The target is an acylphosphatase from Cytophagales.

Target sequence: MVYAFKKQTMKKSLIIRISGQLGGTLFRQAARQRAEKLGLTGTARNQSNGELRIEVEGEEEALQTFQEWCKTGPEGTQVDHVEVMDGPLQEFDRFMEMR

Starting binder sequence: DEYLERLARAARAVEKSDDIAEFFHDHGVYREAYRLSRAESPEEFRRLAEKLKEAIRRNIRSPEAKAEMKRLFEEFARENGMGDAAELYRYLMR

In silico complex, binder last:
């Protein structure tokens, strides 16, 4: 007997703001590489106020792993604060660094 | 429908431009542009292009923003030897 199989793809979207000593574009580049490894899509942009703003979409488990990594980031950076909010899905097809 | 097939190929190519994707993201039309690049028939392309045209009219209003869009598409066309990207711009702005 085969029961009806619920198949749900649950994509979520987060907006992440990171402050600290981010090494110019180092953190942004590392965030792209990490997101790609996790199968996440989105954007990362250094803001004029010195923060890194990330929009990231994907499966919840991958998002949790990514946001935990953001607390530390790549070697050579120092993270002072990470703010995470829910964001609207934008259906990004890849992870893009925006300048 | 040969014309629309050329434009659909141009839309696929243009979608890979990070500069154009960034422009569309900043003006809130990224989703419509991406969906257009994924069109699987001339009929679907025409329908999705109308949705993108509507979003462009709504969100990309200033002469400065329109000039920037034109410049980005024309640069893409030149850099890639793809005149159909410039034709795609003209089609979307009709």
């Amino acid at each position: 007997m085969v029961y009806a199989f619920k198949k749900q793809t649950m994509k979520k979207s987060l907006i992440i703001r990171i402050s600290g000593q981010l090494g110019g574009t180092l953190f942004r580049q590392a965030a792209r590489q990490r997101a790609e490894k996790l199968g996440l899509t989105g954007t990362a942009r250094n803001q004029s106020n010195g923060e890194l703003r990330i929009e990231v979409e994907g499966e919840e488990e991958a998002l949790q792993t990514f946001q935990e990594w953001c607390k530390t980031g790549p070697e050579g950076t120092q993270v002072d604060h990470v703010e995470v909010m829910d964001g609207p899905l934008q259906e990004f097809d890849r992870f893009m660094e925006m300048r | 429908d040969e014309y629309l097939e050329r434009l659909a190929r141009a839309a696929r190519a243009v979608e890979k431009s990070d500069d154009i994707a960034e422009f569309f993201h900043d003006h809130g039309v990224y989703r419509e542009a991406y969906r257009l690049s994924r069109a699987e028939s001339p009929e679907e392309f025409r329908r999705l292009a109308e949705k993108l045209k509507e979003a462009i009219r709504r969100n990309i209003r200033s002469p400065e923003a329109k000039a920037e869009m034109k410049r980005l598409f024309e640069e893409f066309a030149r850099e890639n030897g793809m005149g159909d990207a410039a034709e795609l711009y003209r089609y979307l702005m009709r």

All structures and changes in binding described here are computed predictions, and none has been checked by experiment.

What happens with glutamine in place of Glu15, in the binder's first helix? The substitution is predicted to improve binding greatly, and this variant becomes the working design. Glu15 forms a salt bridge with the target's Arg94, but also holds a negative charge close to the target's Asp93. Glutamine gives up the bridge and removes the repulsion while keeping a backbone hydrogen bond to Arg94. Relief of that repulsion is probably part of the gain, which comes even though binder Arg31 loses its salt bridge to target Glu91.

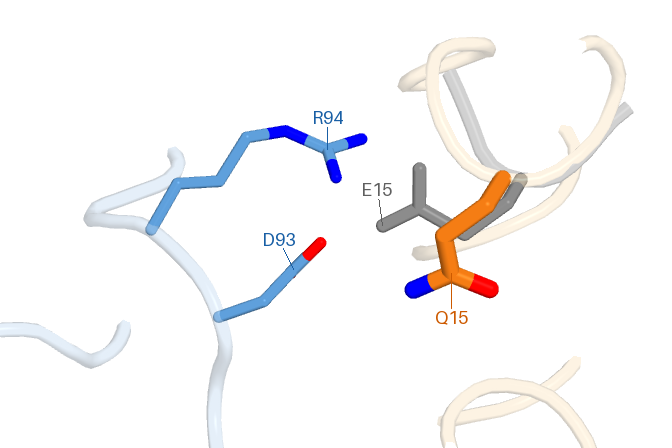
Glutamine (orange) in place of binder Glu15 (gray), with the target's Asp93 and Arg94 in blue. Only one of the repeated predictions is pictured each time, with dashes for its possible hydrogen bonds; the text counts only contacts that most of the models share.

How does phenylalanine fare in place of the binder's new Gln15? It brings a predicted loss, so glutamine stays. The backbone hydrogen bond to target Arg94 survives and binder Arg31 regains its salt bridge, but binder Tyr30 loses its hydrogen bond to the backbone of target Asp93. An aromatic ring may be a poor match for these polar surroundings.

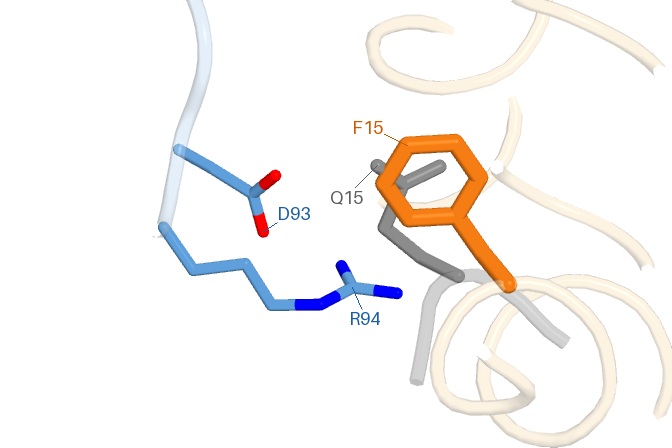
Phenylalanine in place of binder Gln15, beside target Asp93 and Arg94.

What about glycine in place of Ala21, in the binder's second helix? This is predicted to impair binding. Alanine's methyl group rests against the target's Met96, whereas glycine only grazes Met96 and Met98, and binder Tyr30 loses its bond to the target's Asp93 backbone. The methyl group probably supplies useful nonpolar contact and may also steady the helix.

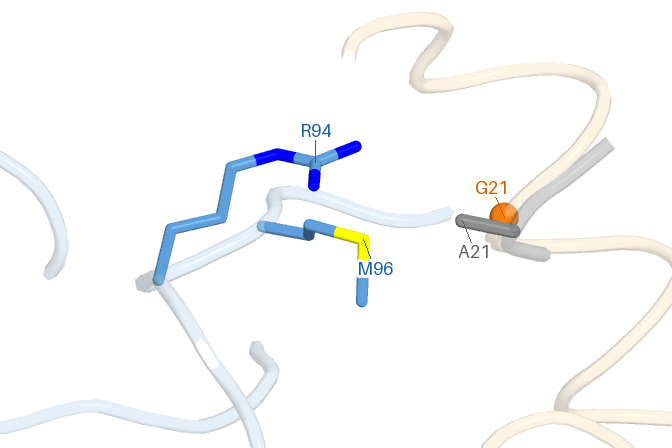
Glycine in place of binder Ala21, with target Arg94 and Met96.

What comes of phenylalanine in place of His25, further along that helix? A large loss is predicted. Both rings lie against the target's Phe92 and Met98, but only histidine can hydrogen-bond to the target's Glu55. Binder Arg31 also stops leaning on target Glu91. The position seems to need a polar group as well as a ring.

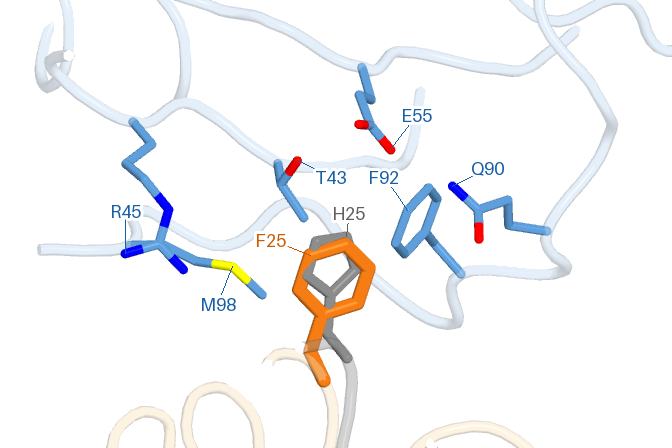
Phenylalanine in place of binder His25, among target residues including Glu55, Phe92 and Met98.

How does the binder respond to glutamate in place of Tyr3, early in its first helix? Predicted binding is essentially unchanged, and the working design keeps tyrosine. Neither side chain makes lasting contact with the target, which probably explains why such different chemistry matters so little.

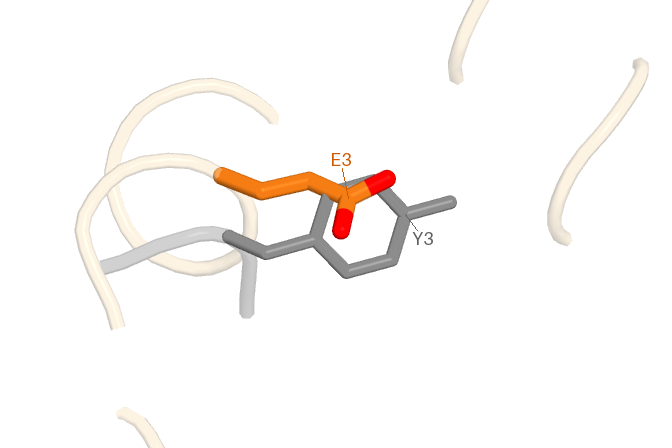
Glutamate in place of binder Tyr3, with no target residue near enough to show.

What does glutamate do in place of Asp18, in the binder's second helix? The round ends in a predicted loss. Aspartate forms a salt bridge with the target's Arg94, which glutamate hardly contacts. Binder Ala21 also slips off target Met96, and binder Tyr30 loses its bond to the target's Asp93 backbone. Since the charge is the same, the extra methylene group is the likely cause.

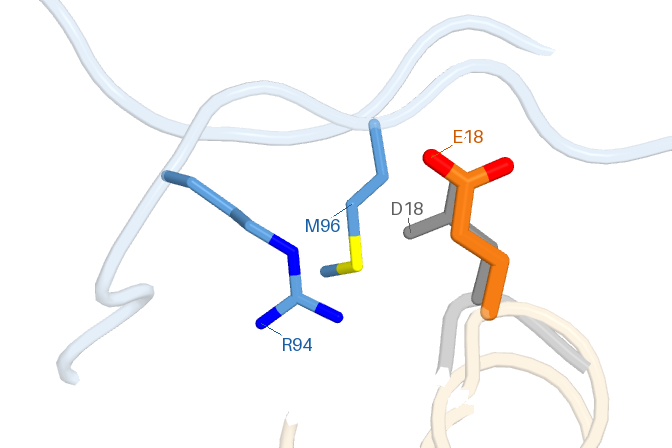
Glutamate in place of binder Asp18, with target Arg94 and Met96.

What follows from asparagine in place of Arg31, in the binder's third helix? It is predicted to impair binding severely. Arginine stretches along the target's Glu91 and hydrogen-bonds to the backbone of target Leu89. Asparagine does neither and settles against target Gln90, which suggests that it is too short to do the same work.

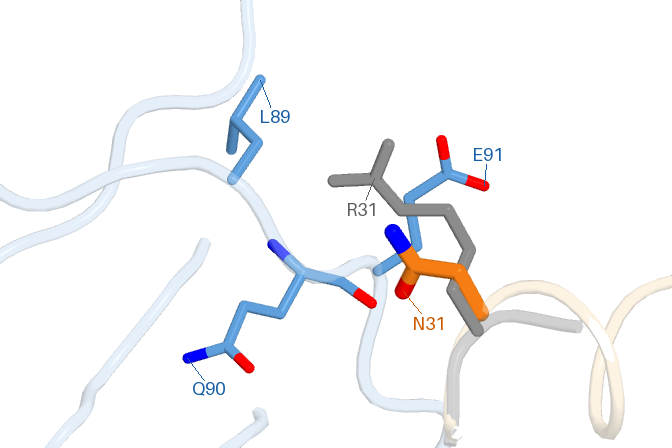
Asparagine in place of binder Arg31, near target Leu89, Gln90 and Glu91.

And glycine in place of the binder's Gln15? The prediction is a large loss. The contacts do not account for it, since the backbone hydrogen bond to target Arg94 remains. Glycine may loosen the first helix, or the site may benefit from having a polar side chain.

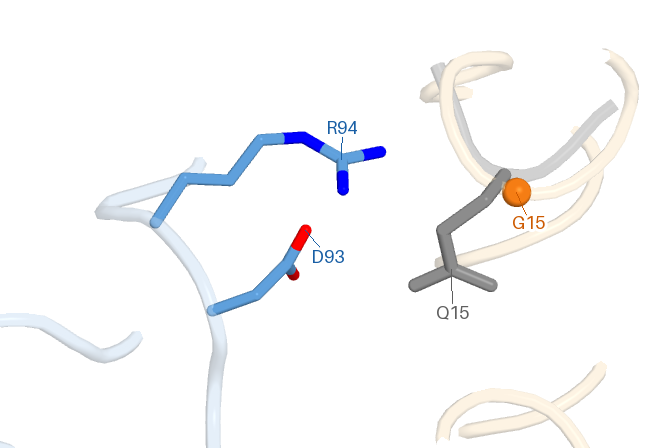
Glycine in place of binder Gln15, with target Asp93 and Arg94.

What is the effect of leucine in place of the same Gln15? This too is predicted to impair binding greatly. The backbone bond to target Arg94 holds, but binder Ala21 loses its contact with target Met96, and binder Tyr30 its bond to the target's Asp93 backbone. Leucine is uncharged and suits helices, so those properties appear insufficient without glutamine's polar amide.

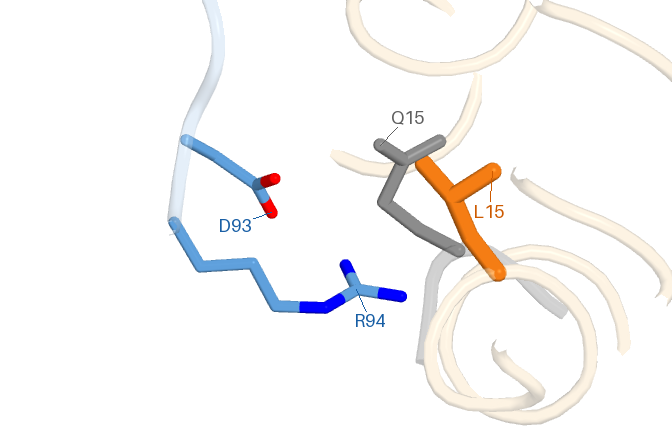
Leucine in place of binder Gln15, next to target Asp93 and Arg94.

How does aspartate fare in place of Glu22, in the binder's second helix? The predicted loss is large. Glutamate forms a salt bridge with the target's Arg45, lies against its Met98 and hydrogen-bonds to the backbone of its Arg99. The aspartate variant cannot be placed reliably on the target, so its contacts are unknown. A shorter side chain plausibly fails to span those partners.

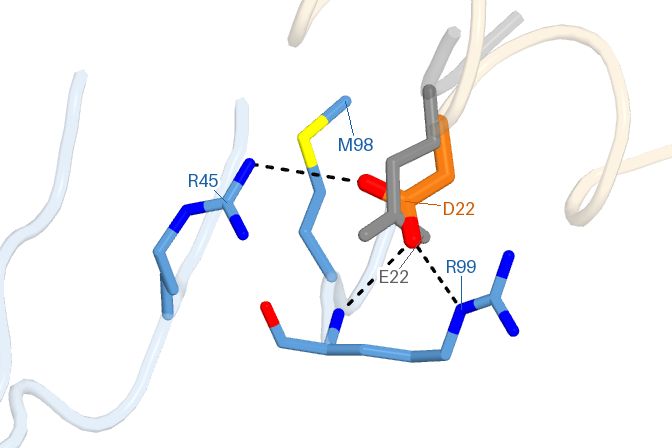
Aspartate in place of binder Glu22, with target Arg45, Met98 and Arg99.

What happens with tyrosine in place of Lys16, in the binder's first helix? Binding is predicted to be strongly impaired. Either residue merely brushes the target's Arg94, so direct contact explains little. Elsewhere, binder Ala21 comes away from target Met96 and binder Tyr30 loses its bond to the target's Asp93 backbone, hinting that the bulky ring shifts how the binder sits.

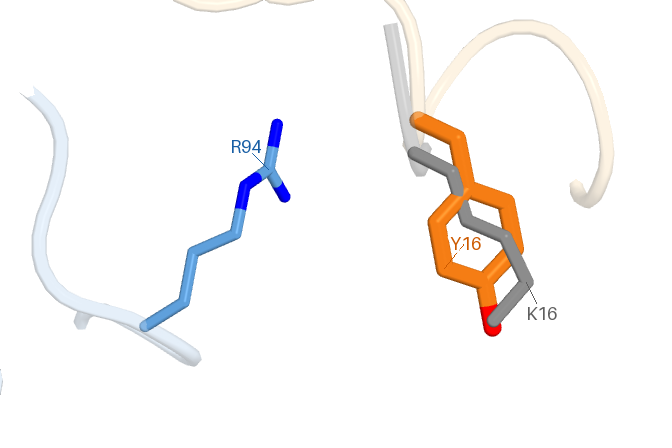
Tyrosine in place of binder Lys16, near target Arg94.

What about leucine in place of Arg35, in the binder's third helix? This round gives a large predicted loss. Arginine makes a salt bridge with the target's Glu91, which a nonpolar side chain cannot do. Losing that pairing is a reasonable explanation, although the modelled arrangement of the leucine variant is too uncertain to show its contacts.

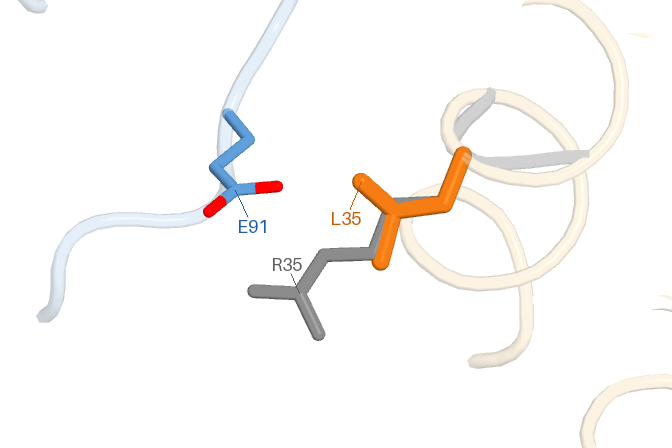
Leucine in place of binder Arg35, laid onto the working design's pose beside target Glu91.

What does isoleucine do in place of the binder's Gln15? It is predicted to impair binding sharply. The backbone hydrogen bond to target Arg94 persists, while binder Ala21 no longer rests on target Met96. Isoleucine offers no polar group to the charged residues nearby, and its branch close to the backbone is awkward in a helix. Either feature could contribute.

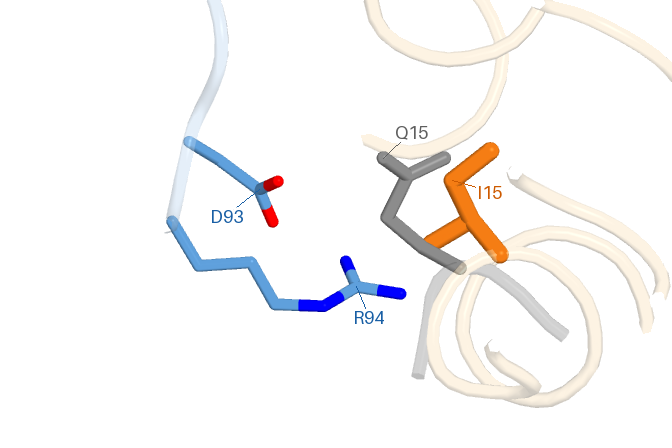
Isoleucine in place of binder Gln15, with target Asp93 and Arg94.

What comes of arginine in place of Tyr34, in the binder's third helix? The result is a predicted gain, and Arg34 joins Gln15 in the working design. Like tyrosine, arginine lies against the target's Glu91 and Asp93, and it adds a hydrogen bond to the Glu91 backbone. Binder Arg31 also gains contact with target Gln90. A long, positively charged hydrogen-bond donor probably suits this acidic loop.

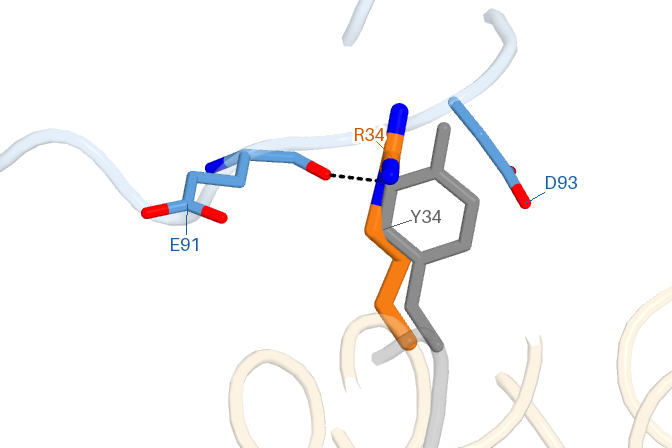
Arginine in place of binder Tyr34, beside target Glu91 and Asp93.

With Arg34 now in the binder, how does phenylalanine fare in place of its Gln15? Once again there is a predicted loss. In this working design, glutamine hydrogen-bonds to the target's Asp93. Phenylalanine keeps the backbone bond to target Arg94 but can only lean against Asp93, and binder Arg31 loses its contact with target Gln90. The aspartate seems better served by an amide that donates a hydrogen bond than by a nonpolar ring.

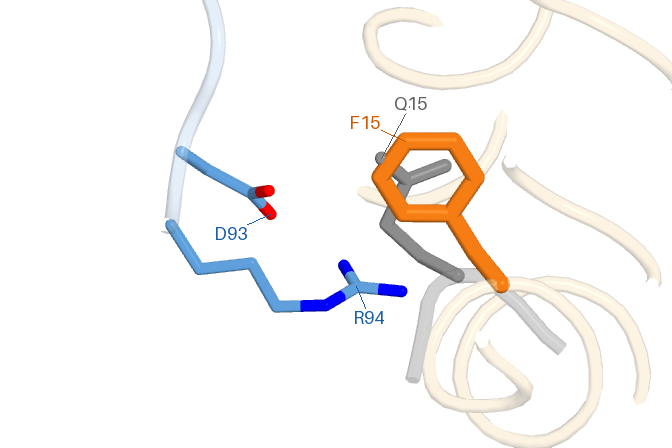
Phenylalanine in place of binder Gln15, next to target Asp93 and Arg94.

What is the effect of glutamate in place of the binder's Lys16? Predicted binding stays about level, and the working design retains lysine. Both side chains only skim the target's Arg94, although binder Ser17 loses its backbone hydrogen bond to that residue. Since reversing the charge is tolerated, the earlier loss with tyrosine may have more to do with its ring than with the removal of a positive charge.

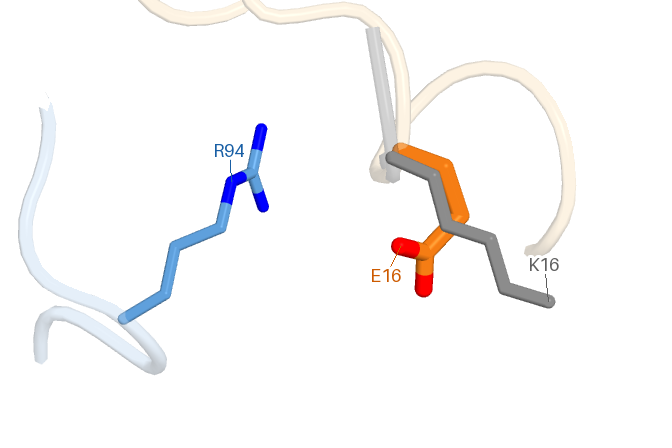
Glutamate in place of binder Lys16, near target Arg94.

What follows from valine in place of Ala21, in the binder's second helix? The substitution carries a large predicted loss. Valine still sits against the target's Met96, but surrounding hydrogen bonds disappear: those from binder Gln15 and Tyr30 to target Asp93, and that from the binder's Ser17 backbone to target Arg94. The larger, branched side chain probably pushes the surfaces out of alignment. Taken with the glycine result, this suggests a space best filled by a methyl group.

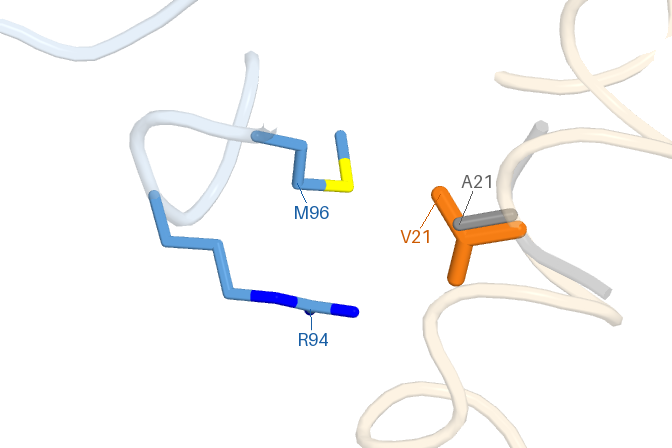
Valine in place of binder Ala21, with target Arg94 and Met96.

How does the binder respond to serine in place of its His25? Binding is predicted to be greatly impaired. Histidine hydrogen-bonds to the target's Glu55 and nestles against Glu55, Phe92 and Met98, whereas serine keeps only the contact with Phe92. A new salt bridge between binder Arg34 and target Glu91 does not make up the difference. Serine is polar but apparently too small to reach the glutamate or fill the site.

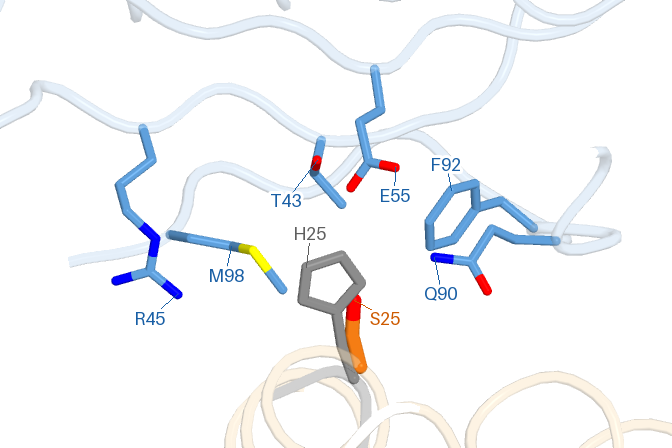
Serine in place of binder His25, among target residues including Glu55, Phe92 and Met98.

The best design overall has glutamine in place of Glu15 and arginine in place of Tyr34. It shows a large predicted gain over the starting binder, and its interface is modelled with confidence.

Final binder sequence: DEYLERLARAARAVQKSDDIAEFFHDHGVYREARRLSRAESPEEFRRLAEKLKEAIRRNIRSPEAKAEMKRLFEEFARENGMGDAAELYRYLMR

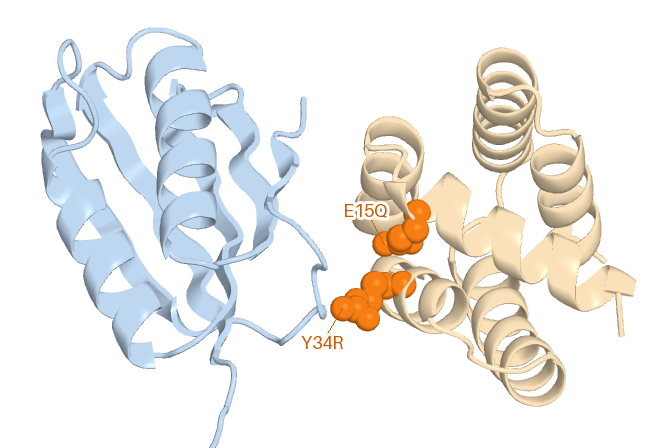
The whole final complex, with the target in pale blue, the binder in pale orange and the binder's Gln15 and Arg34 side chains as orange spheres.

The predictions favor a binder that meets the target's acidic loop residues with hydrogen-bond donors and positive charge. That means a neutral amide at binder position 15, beside target Asp93, and long arginine side chains at binder positions 31, 34 and 35, around target Glu91. Opposite the target's arginines, they favor acids of a particular length: aspartate at binder position 18 for Arg94, and glutamate at position 22 for Arg45.

On the target's nonpolar patch, the preferred fit is a small alanine at binder position 21, against Met96, and histidine at position 25, whose ring covers Phe92 and Met98 while bonding to Glu55. Binder Tyr30 also lies on this patch and bonds to target Asp93, and binder Asp19 and Asp26 pair with target Arg99 and Arg45 respectively, though no substitution tests these residues.

In the binder, the predictions argue against glutamate, glycine or nonpolar side chains at position 15, tyrosine at 16, exchanging one acid for the other at 18 or 22, and shrinking or enlarging Ala21. They also discourage giving up either the ring or the polarity of His25, and putting shorter, uncharged residues at 31 or 35. Glutamate at position 3 or 16, where contact with the target is faint at most, is tolerated but brings no predicted gain.